# Minibinder edits against a uracil-DNA glycosylase family protein

Target, a uracil-DNA glycosylase family protein: MDAKQLRVAIEQDEDNLIYTKQGIHPLYTIHPEAKVVIIGQAPGKKAQASQIVWHDQSGKRLRSWLGLSDETFYQSHDLAILPMDFYYPGKGKTGDLPPRKAFAAKWHPLCLKLMPDVQLIILVGRYAQAYYLPHNKANLTTTVQQFQTFLPQYFPLPHPSPLNGRWLKKNPWFEQTVVPQLKEIIATLVN

Starting binder: MSYYQKFLKEAKKEMKHLGPKDRRRFRIFLKIFLILFKRNGGSSEKTYRKFFRRFLRFLKRRRRL

Modelled complex:
Amino acid sequence: MDAKQLRVAIEQDEDNLIYTKQGIHPLYTIHPEAKVVIIGQAPGKKAQASQIVWHDQSGKRLRSWLGLSDETFYQSHDLAILPMDFYYPGKGKTGDLPPRKAFAAKWHPLCLKLMPDVQLIILVGRYAQAYYLPHNKANLTTTVQQFQTFLPQYFPLPHPSPLNGRWLKKNPWFEQTVVPQLKEIIATLVN
Amino acid sequence: MSYYQKFLKEAKKEMKHLGPKDRRRFRIFLKIFLILFKRNGGSSEKTYRKFFRRFLRFLKRRRRL
């Protein structure tokens, strides 16, 4: 199954027909030569509408942490984007609804098989971390503090939402110690 | 020879038996391990042994890739 066939399979899957019938497309990227995959929670409403991954304020912060220009982030084939759910899940009372629990288990293995050169998987937020680090019992803050234990395969990050500014203020070690190491590692993988 | 240079030399020896595709893939992993080693005080025998054993364990588990 190639990348085009996989996209059709996702769009035609029973679980996704509610989106497909409305002309809503899954938002993710696959590049056969990708070295890095970024796994976030799910597209936001604006990202889904525009069909541009991470094209919002969270994306600006994420690119700053990675040390990547807009041009490199959006155009490099060394980098691919696989959210835990490829569709915007809708709005809840205090924010976006969570990603569907079974989505990544069904689709991520098929996507990753098409990118055999992936060296590092960046895990943005608790849902990605829970799925890819199943034996990790630590909370998000501790998981990010202990990021070196998951290298070279995984790099856990907090969510880069503008609404997460309080966490960043409480945890200055993140931008002082973790982000420089992230930038150094990304520079070896993405050009 | 520094412990950084020792790490690089000994890692290359361990990687000699890999095919060309695997060797290319593992050069990237080696760069990540060297960053880790340097960032954790890569100037002592104790730190060298810790991170080099970790690299070897990773290499043995992932050799099938």
């Amino acid at each position: 199954m190639d990348a085009k066939q996989l996209r059709v399979a996702i769009e035609q899957d029973e679980d996704n027909l509610i989106y497909t019938k409305q002309g809503i497309h899954p938002l993710y990227t696959i590049h056969p030569e990708a070295k890095v995959v970024i796994i976030g929670q799910a597209p936001g409403k604006k990202a889904q509408a525009s069909q541009i991954v991470w094209h919002d304020q969270s994306g600006k912060r994420l690119r700053s942490w990675l040390g990547l220009s807009d041009e490199t982030f959006y155009q490099s084939h060394d980098l691919a984007i696989l959210p835990m759910d490829f569709y915007y899940p809708g709005k809840g009372k205090t924010g976006d609804l969570p990603p569907r629990k079974a989505f990544a288990a069904k689709w991520h293995p098929l996507c990753l098989k098409l990118m055999p050169d992936v060296q590092l998987i960046i895990l943005v937020g608790r849902y990605a971390q829970a799925y890819y680090l199943p034996h990790n019992k630590a909370n998000l803050t501790t998981t990010v503090q202990q990021f070196q234990t998951f290298l070279p395969q995984y790099f856990p990050l907090p969510h880069p939402s503008p609404l997460n500014g309080r966490w960043l203020k409480k945890n200055p070690w993140f931008e002082q110690t973790v982000v420089p190491q992230l930038k150094e590692i990304i520079a070896t993988l993405v050009n | 020879m520094s412990y950084y240079q020792k790490f690089l030399k000994e890692a290359k020896k361990e990687m000699k038996h890999l095919g060309p595709k695997d060797r290319r893939r593992f050069r990237i992993f080696l760069k990540i391990f060297l960053i880790l080693f340097k960032r954790n005080g890569g100037s002592s025998e104790k730190t060298y042994r810790k991170f080099f054993r970790r690299f070897l364990r990773f290499l043995k588990r992932r050799r099938r890739l």

Every structure and outcome here was predicted by computation, and none was measured.

1. For the F29→A, R39→Y candidate, both edits in helix 2, the interface was predicted to bind better than at the start. A29 still touched target P152 but no longer Q119. Y39 replaced a salt bridge to target E184 with a hydrogen bond and lay against both E184 and Q181, while binder K31 reached target T188. The ring's packing may have helped, but neither edit was tested alone. Both entered the baseline.

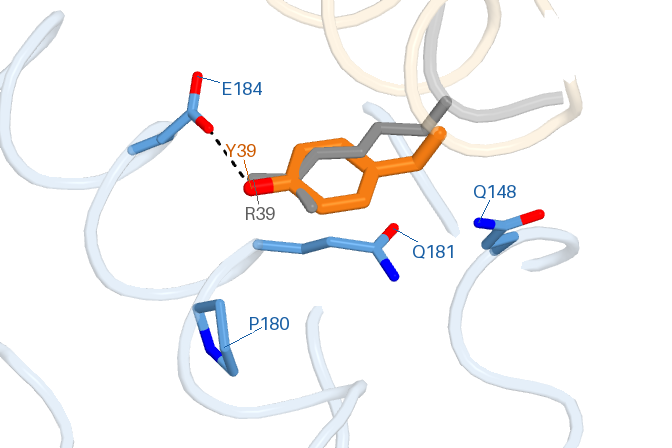
R39→Y beside target Q148, P180, Q181 and E184, with the old side chain gray, the new one orange and target residues blue. These views use one predicted model apiece and draw its polar contacts as dashes; the text counts only contacts that most of the models share.

2. With K38→R in helix 2 and F58→W in helix 3, the binder was expected to bind about as before. Arginine kept the positive charge and the salt bridge to target E184. The larger W58 stayed on target P152 but left Q153. Neither edit was kept.

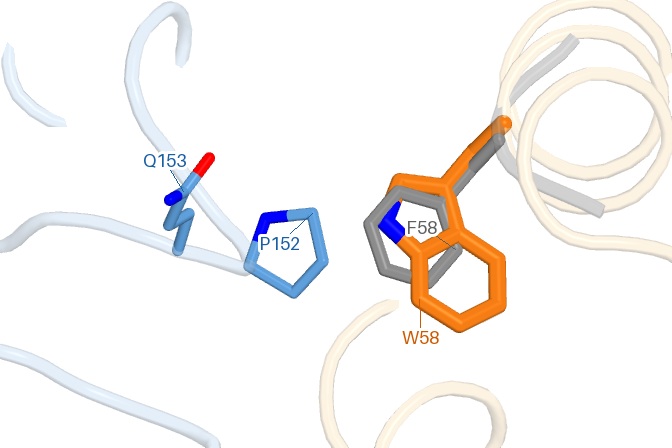
F58→W with target P152 and Q153.

3. I35→F in helix 2 and F51→W in helix 3 made the binder stick much less tightly in the prediction. F35 added target Q181 to its contacts with E184 and I185, and position 51 still only grazed target Q148. Despite new hydrogen bonds elsewhere, binder K38 lost its salt bridge and I28 left target L189. Extra bulk may have disturbed the fit, and the baseline stood.

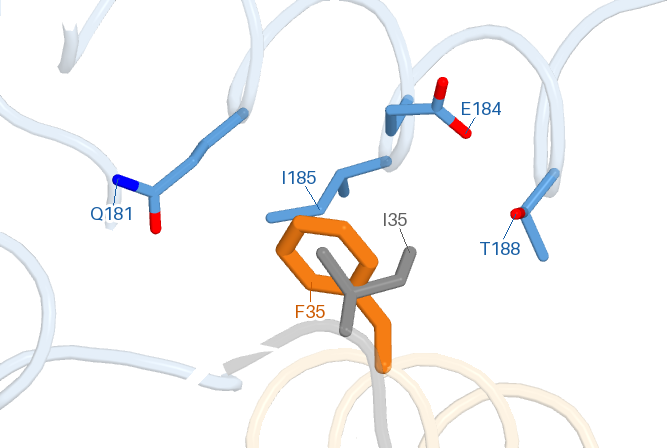
I35→F with target Q181, E184, I185 and T188.

4. What K38→R and R62→M did to computed binding, relative to the baseline, was essentially nothing. R38 again paired with target E184, suggesting that either positive side chain served. In the binder's terminal loop, R62 had made no lasting contact and M62 only brushed target Q153. Neither was adopted.

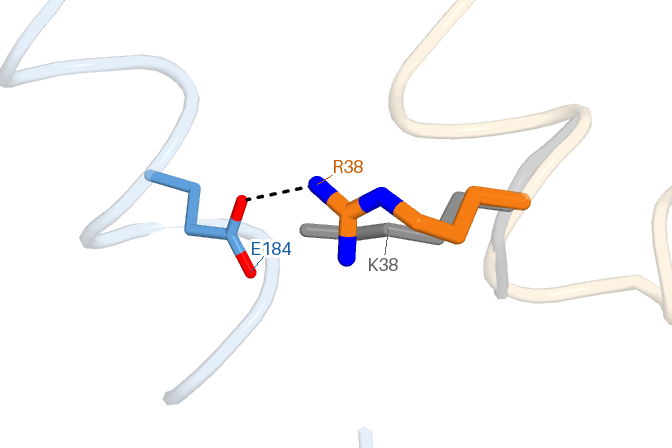
K38→R with target E184.

5. A29→Q and N40→Q, both in helix 2, yielded a binder predicted to grip less firmly than the baseline. Q29 left target P152 to hydrogen-bond with Q119, and Q40 kept the bond to target Q148 while adding packing. The longer amides may have gained too little to repay their lost freedom and displaced water. Both were dropped.

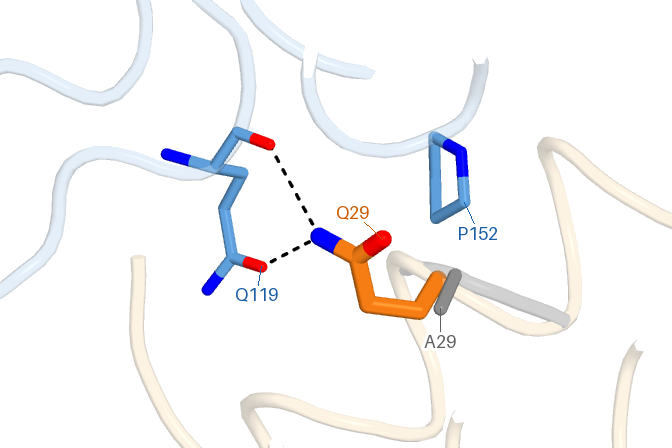
A29→Q with target Q119 and P152.

6. For the R25→Y, I28→L candidate, both edits in helix 2, the modelled interface bound better. Y25 rested on target Q119 without the backbone hydrogen bond that R25 had made. L28 kept target Q119 and L189 and added K35. Binder A29 gained a backbone hydrogen bond to Q119, I32 also reached that residue, and binder L65 met target V118. Together the uncharged side chains seemed to seat this end of the helix more closely, and both joined the baseline.

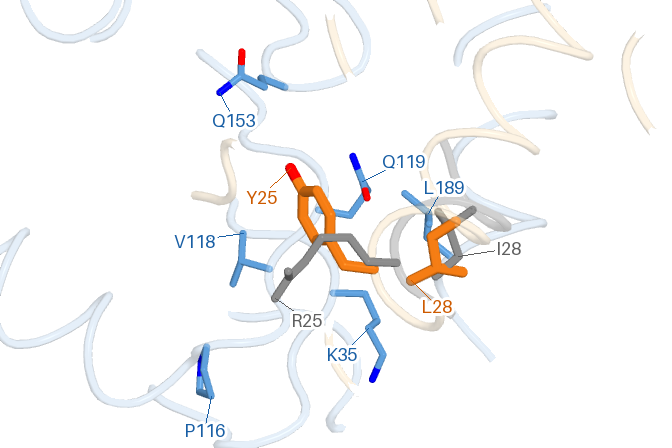
R25→Y and I28→L with target K35, P116, V118, Q119, Q153 and L189.

7. Given I32→V in helix 2 and F58→W, the binder was predicted to bind less readily. The shorter V32 kept target I185 and gained L189 but lost Q119, L151 and P152. W58 retained both of phenylalanine's contacts. Since tryptophan had been tolerated on the earlier baseline, the missing carbon at 32 was the likelier cause. The candidate was set aside.

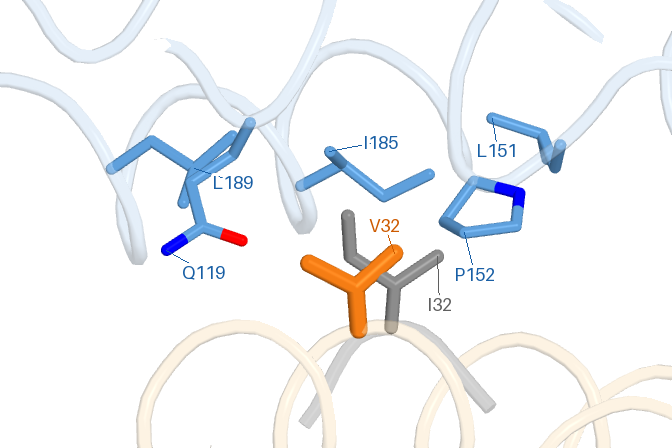
I32→V with target Q119, L151, P152, I185 and L189.

8. Put simply, Y25→M and F55→K were predicted to make the binder stick far less tightly. M25 touched target D117 as well as Q119, and K55 in helix 3 reached target Q119 and P152, where F55 had made no stable contact. However, the binder shifted and its I32 came off both Q119 and P152. Losing the ring at 25 or putting a charge at 55 could have unseated it. The baseline stayed.

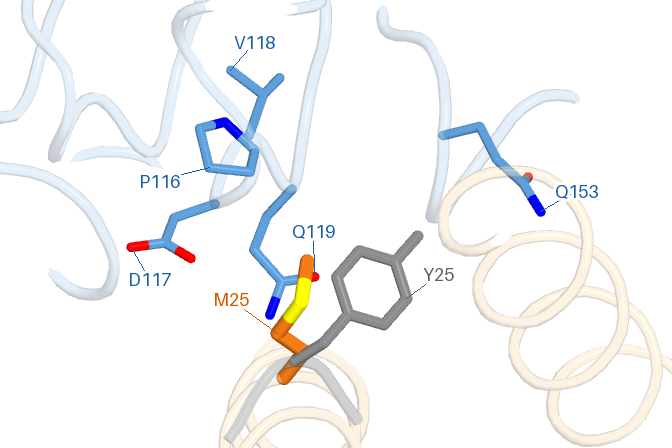
Y25→M with target P116, D117, V118, Q119 and Q153.

9. The computed effect of F7→V in helix 1 and Y25→M was to reduce binding greatly. Position 7 had no regular target contact in either form. M25 remained on target Q119, but binder I32 again lost Q119 and P152. The repeat cast suspicion on methionine, although shrinking F7 could also have loosened the binder's own fold. Neither edit was retained.

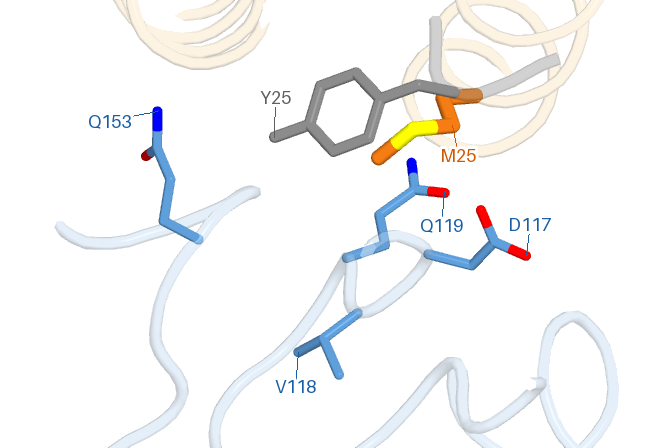
Y25→M with target D117, V118, Q119 and Q153.

10. Y25→R and R54→I gave a binder expected to grip much less firmly. R25 hydrogen-bonded to the backbone of target P116 and V118. In helix 3, I54 still touched target T149 but could not replace arginine's hydrogen bonds to the backbone of Q148 and L151. That probably removed an anchor, though the edit at 25 also undid part of an earlier gain. Both were discarded.

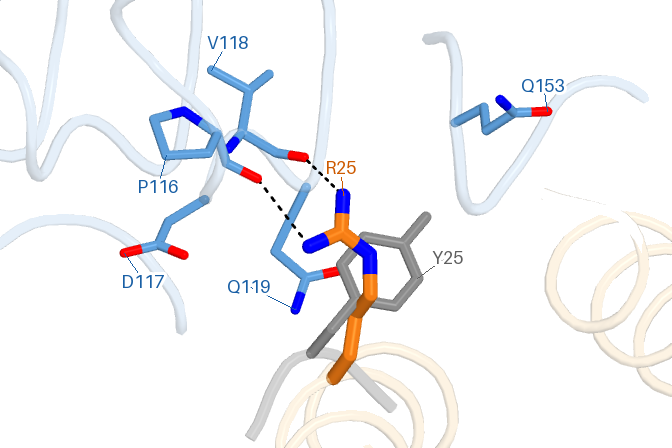
Y25→R with target P116, D117, V118, Q119 and Q153.

11. For the L28→Q, R63→F candidate, predicted binding was much worse. Q28 kept target Q119 and L189 and hydrogen-bonded to T188, but lost K35, while binder K31 left T188. In the terminal loop, F63 gave up a marginal contact with target Q153. A polar amide may have suited the surface around L189 poorly, though the edits were not separated. The baseline held.

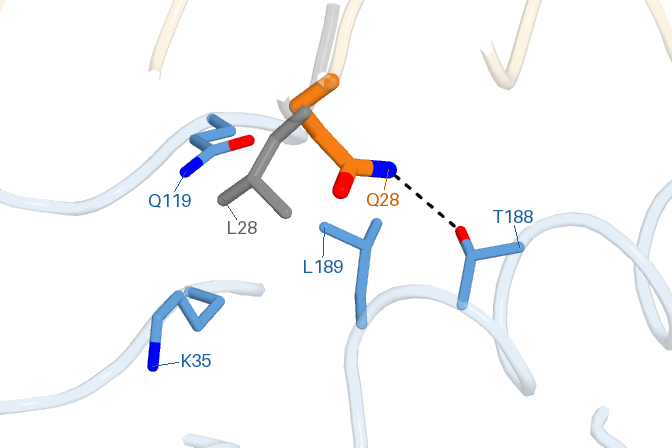
L28→Q with target K35, Q119, T188 and L189.

12. Carrying R24→Q and L28→Y in helix 2, the binder was modelled to bind about as readily as before. Q24 gave up the salt bridge to target D117, while Y28 covered the same target residues as leucine. Binder A29 and I32 lost their links to target Q119, so those losses alone probably did not explain earlier declines. Neither edit went forward.

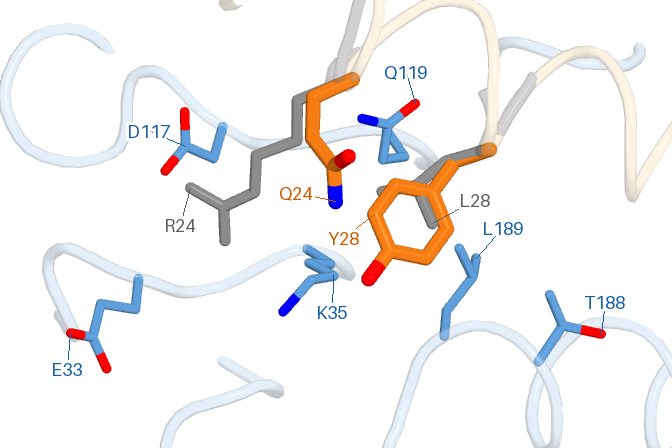
R24→Q and L28→Y with target E33, K35, D117, Q119, T188 and L189.

13. L36→N and N40→L, in helix 2, made the binder stick much less tightly in the model. N36 stayed against target Q148 and L151 and added hydrogen bonds to Q148 and Q181. L40 touched Q148 but could not hydrogen-bond to it. The site appeared to prefer the original order, nonpolar at 36 and polar at 40, which the baseline kept.

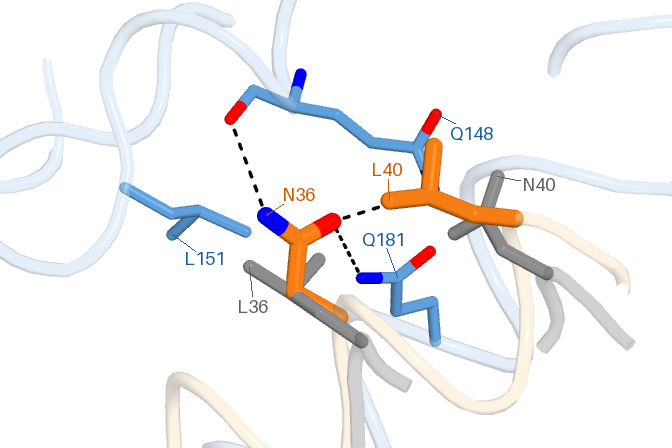
L36→N and N40→L with target Q148, L151 and Q181.

14. What I35→V and F58→N did to predicted binding was to reduce it sharply. V35 still met target E184 and I185. N58 stayed on target P152 and exchanged packing on Q153 for a hydrogen bond. These similar contacts did little to explain the drop, though both side chains offered less nonpolar surface. Both edits were dropped.

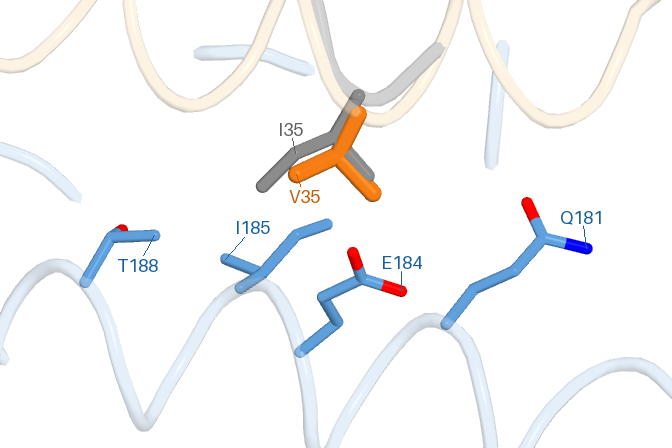
I35→V with target Q181, E184, I185 and T188.

15. Y25→F and L36→H yielded a binder with a far weaker predicted grip. F25 stayed on target Q119 and H36 on Q148 and L151, but binder N40 lost its hydrogen bond to Q148 and A29 left target P152. A more polar residue at 36 again seemed unsuitable, although the missing tyrosine hydroxyl could also have mattered. The baseline was unchanged.

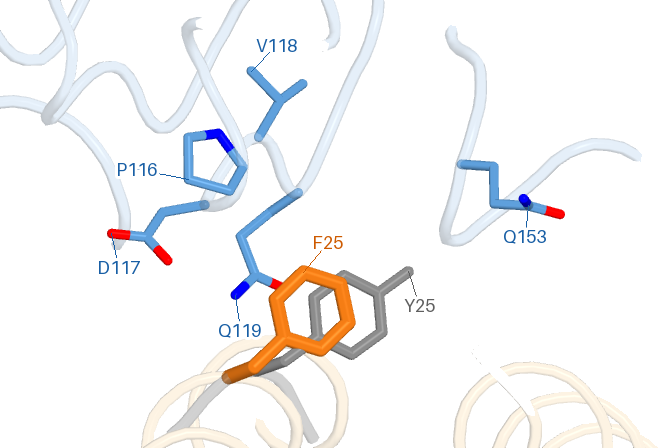
Y25→F with target P116, D117, V118, Q119 and Q153.

16. For the I32→L, K38→P candidate, the interface was computed to bind worse. The binder took a different pose, in which L32 kept target L151 and I185 and gained Q181 but lost Q119 and P152. P38 gave up the salt bridge to target E184, and proline, lacking a backbone NH, may have distorted helix 2. Neither edit was kept.

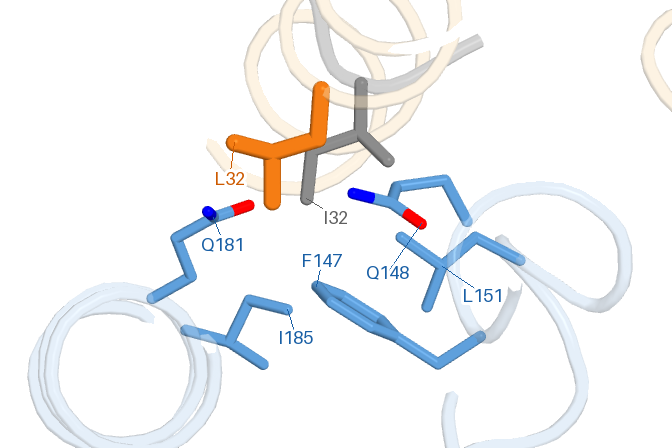
I32→L with target F147, Q148, L151, Q181 and I185, the old binder laid onto the new pose.

The best design was candidate 6, carrying R25→Y, I28→L, F29→A and R39→Y. It had a confidently modelled interface and was predicted to bind far better than the start.

Final binder: MSYYQKFLKEAKKEMKHLGPKDRRYFRLALKIFLILFKYNGGSSEKTYRKFFRRFLRFLKRRRRL

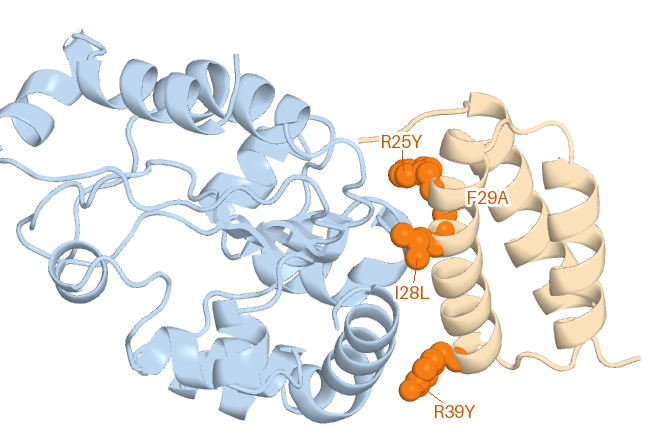
The final complex, with the target pale blue, the binder pale orange and side chains that differ from the start as orange spheres.

The predictions favored a largely nonpolar face on binder helix 2, although paired edits made each position's preference an inference. At its center were I32 against target L151, P152 and I185, I35 against E184 and I185, and L36 against Q148 and L151. Toward target Q119 and L189, they favored tyrosine at 25, leucine or tyrosine at 28 and a small alanine at 29. Binder F33 and an aromatic ring at 58 covered target P152.

Polar anchors bordered this face: lysine or arginine at 38 and tyrosine at 39 for target E184, asparagine at 40 for Q148, and arginine at 54 for the backbone of Q148 and L151. The predictions argued against reshaping I32 or I35, putting proline in helix 2, or trading packing at 28, 36 or 58 for extra hydrogen bonds.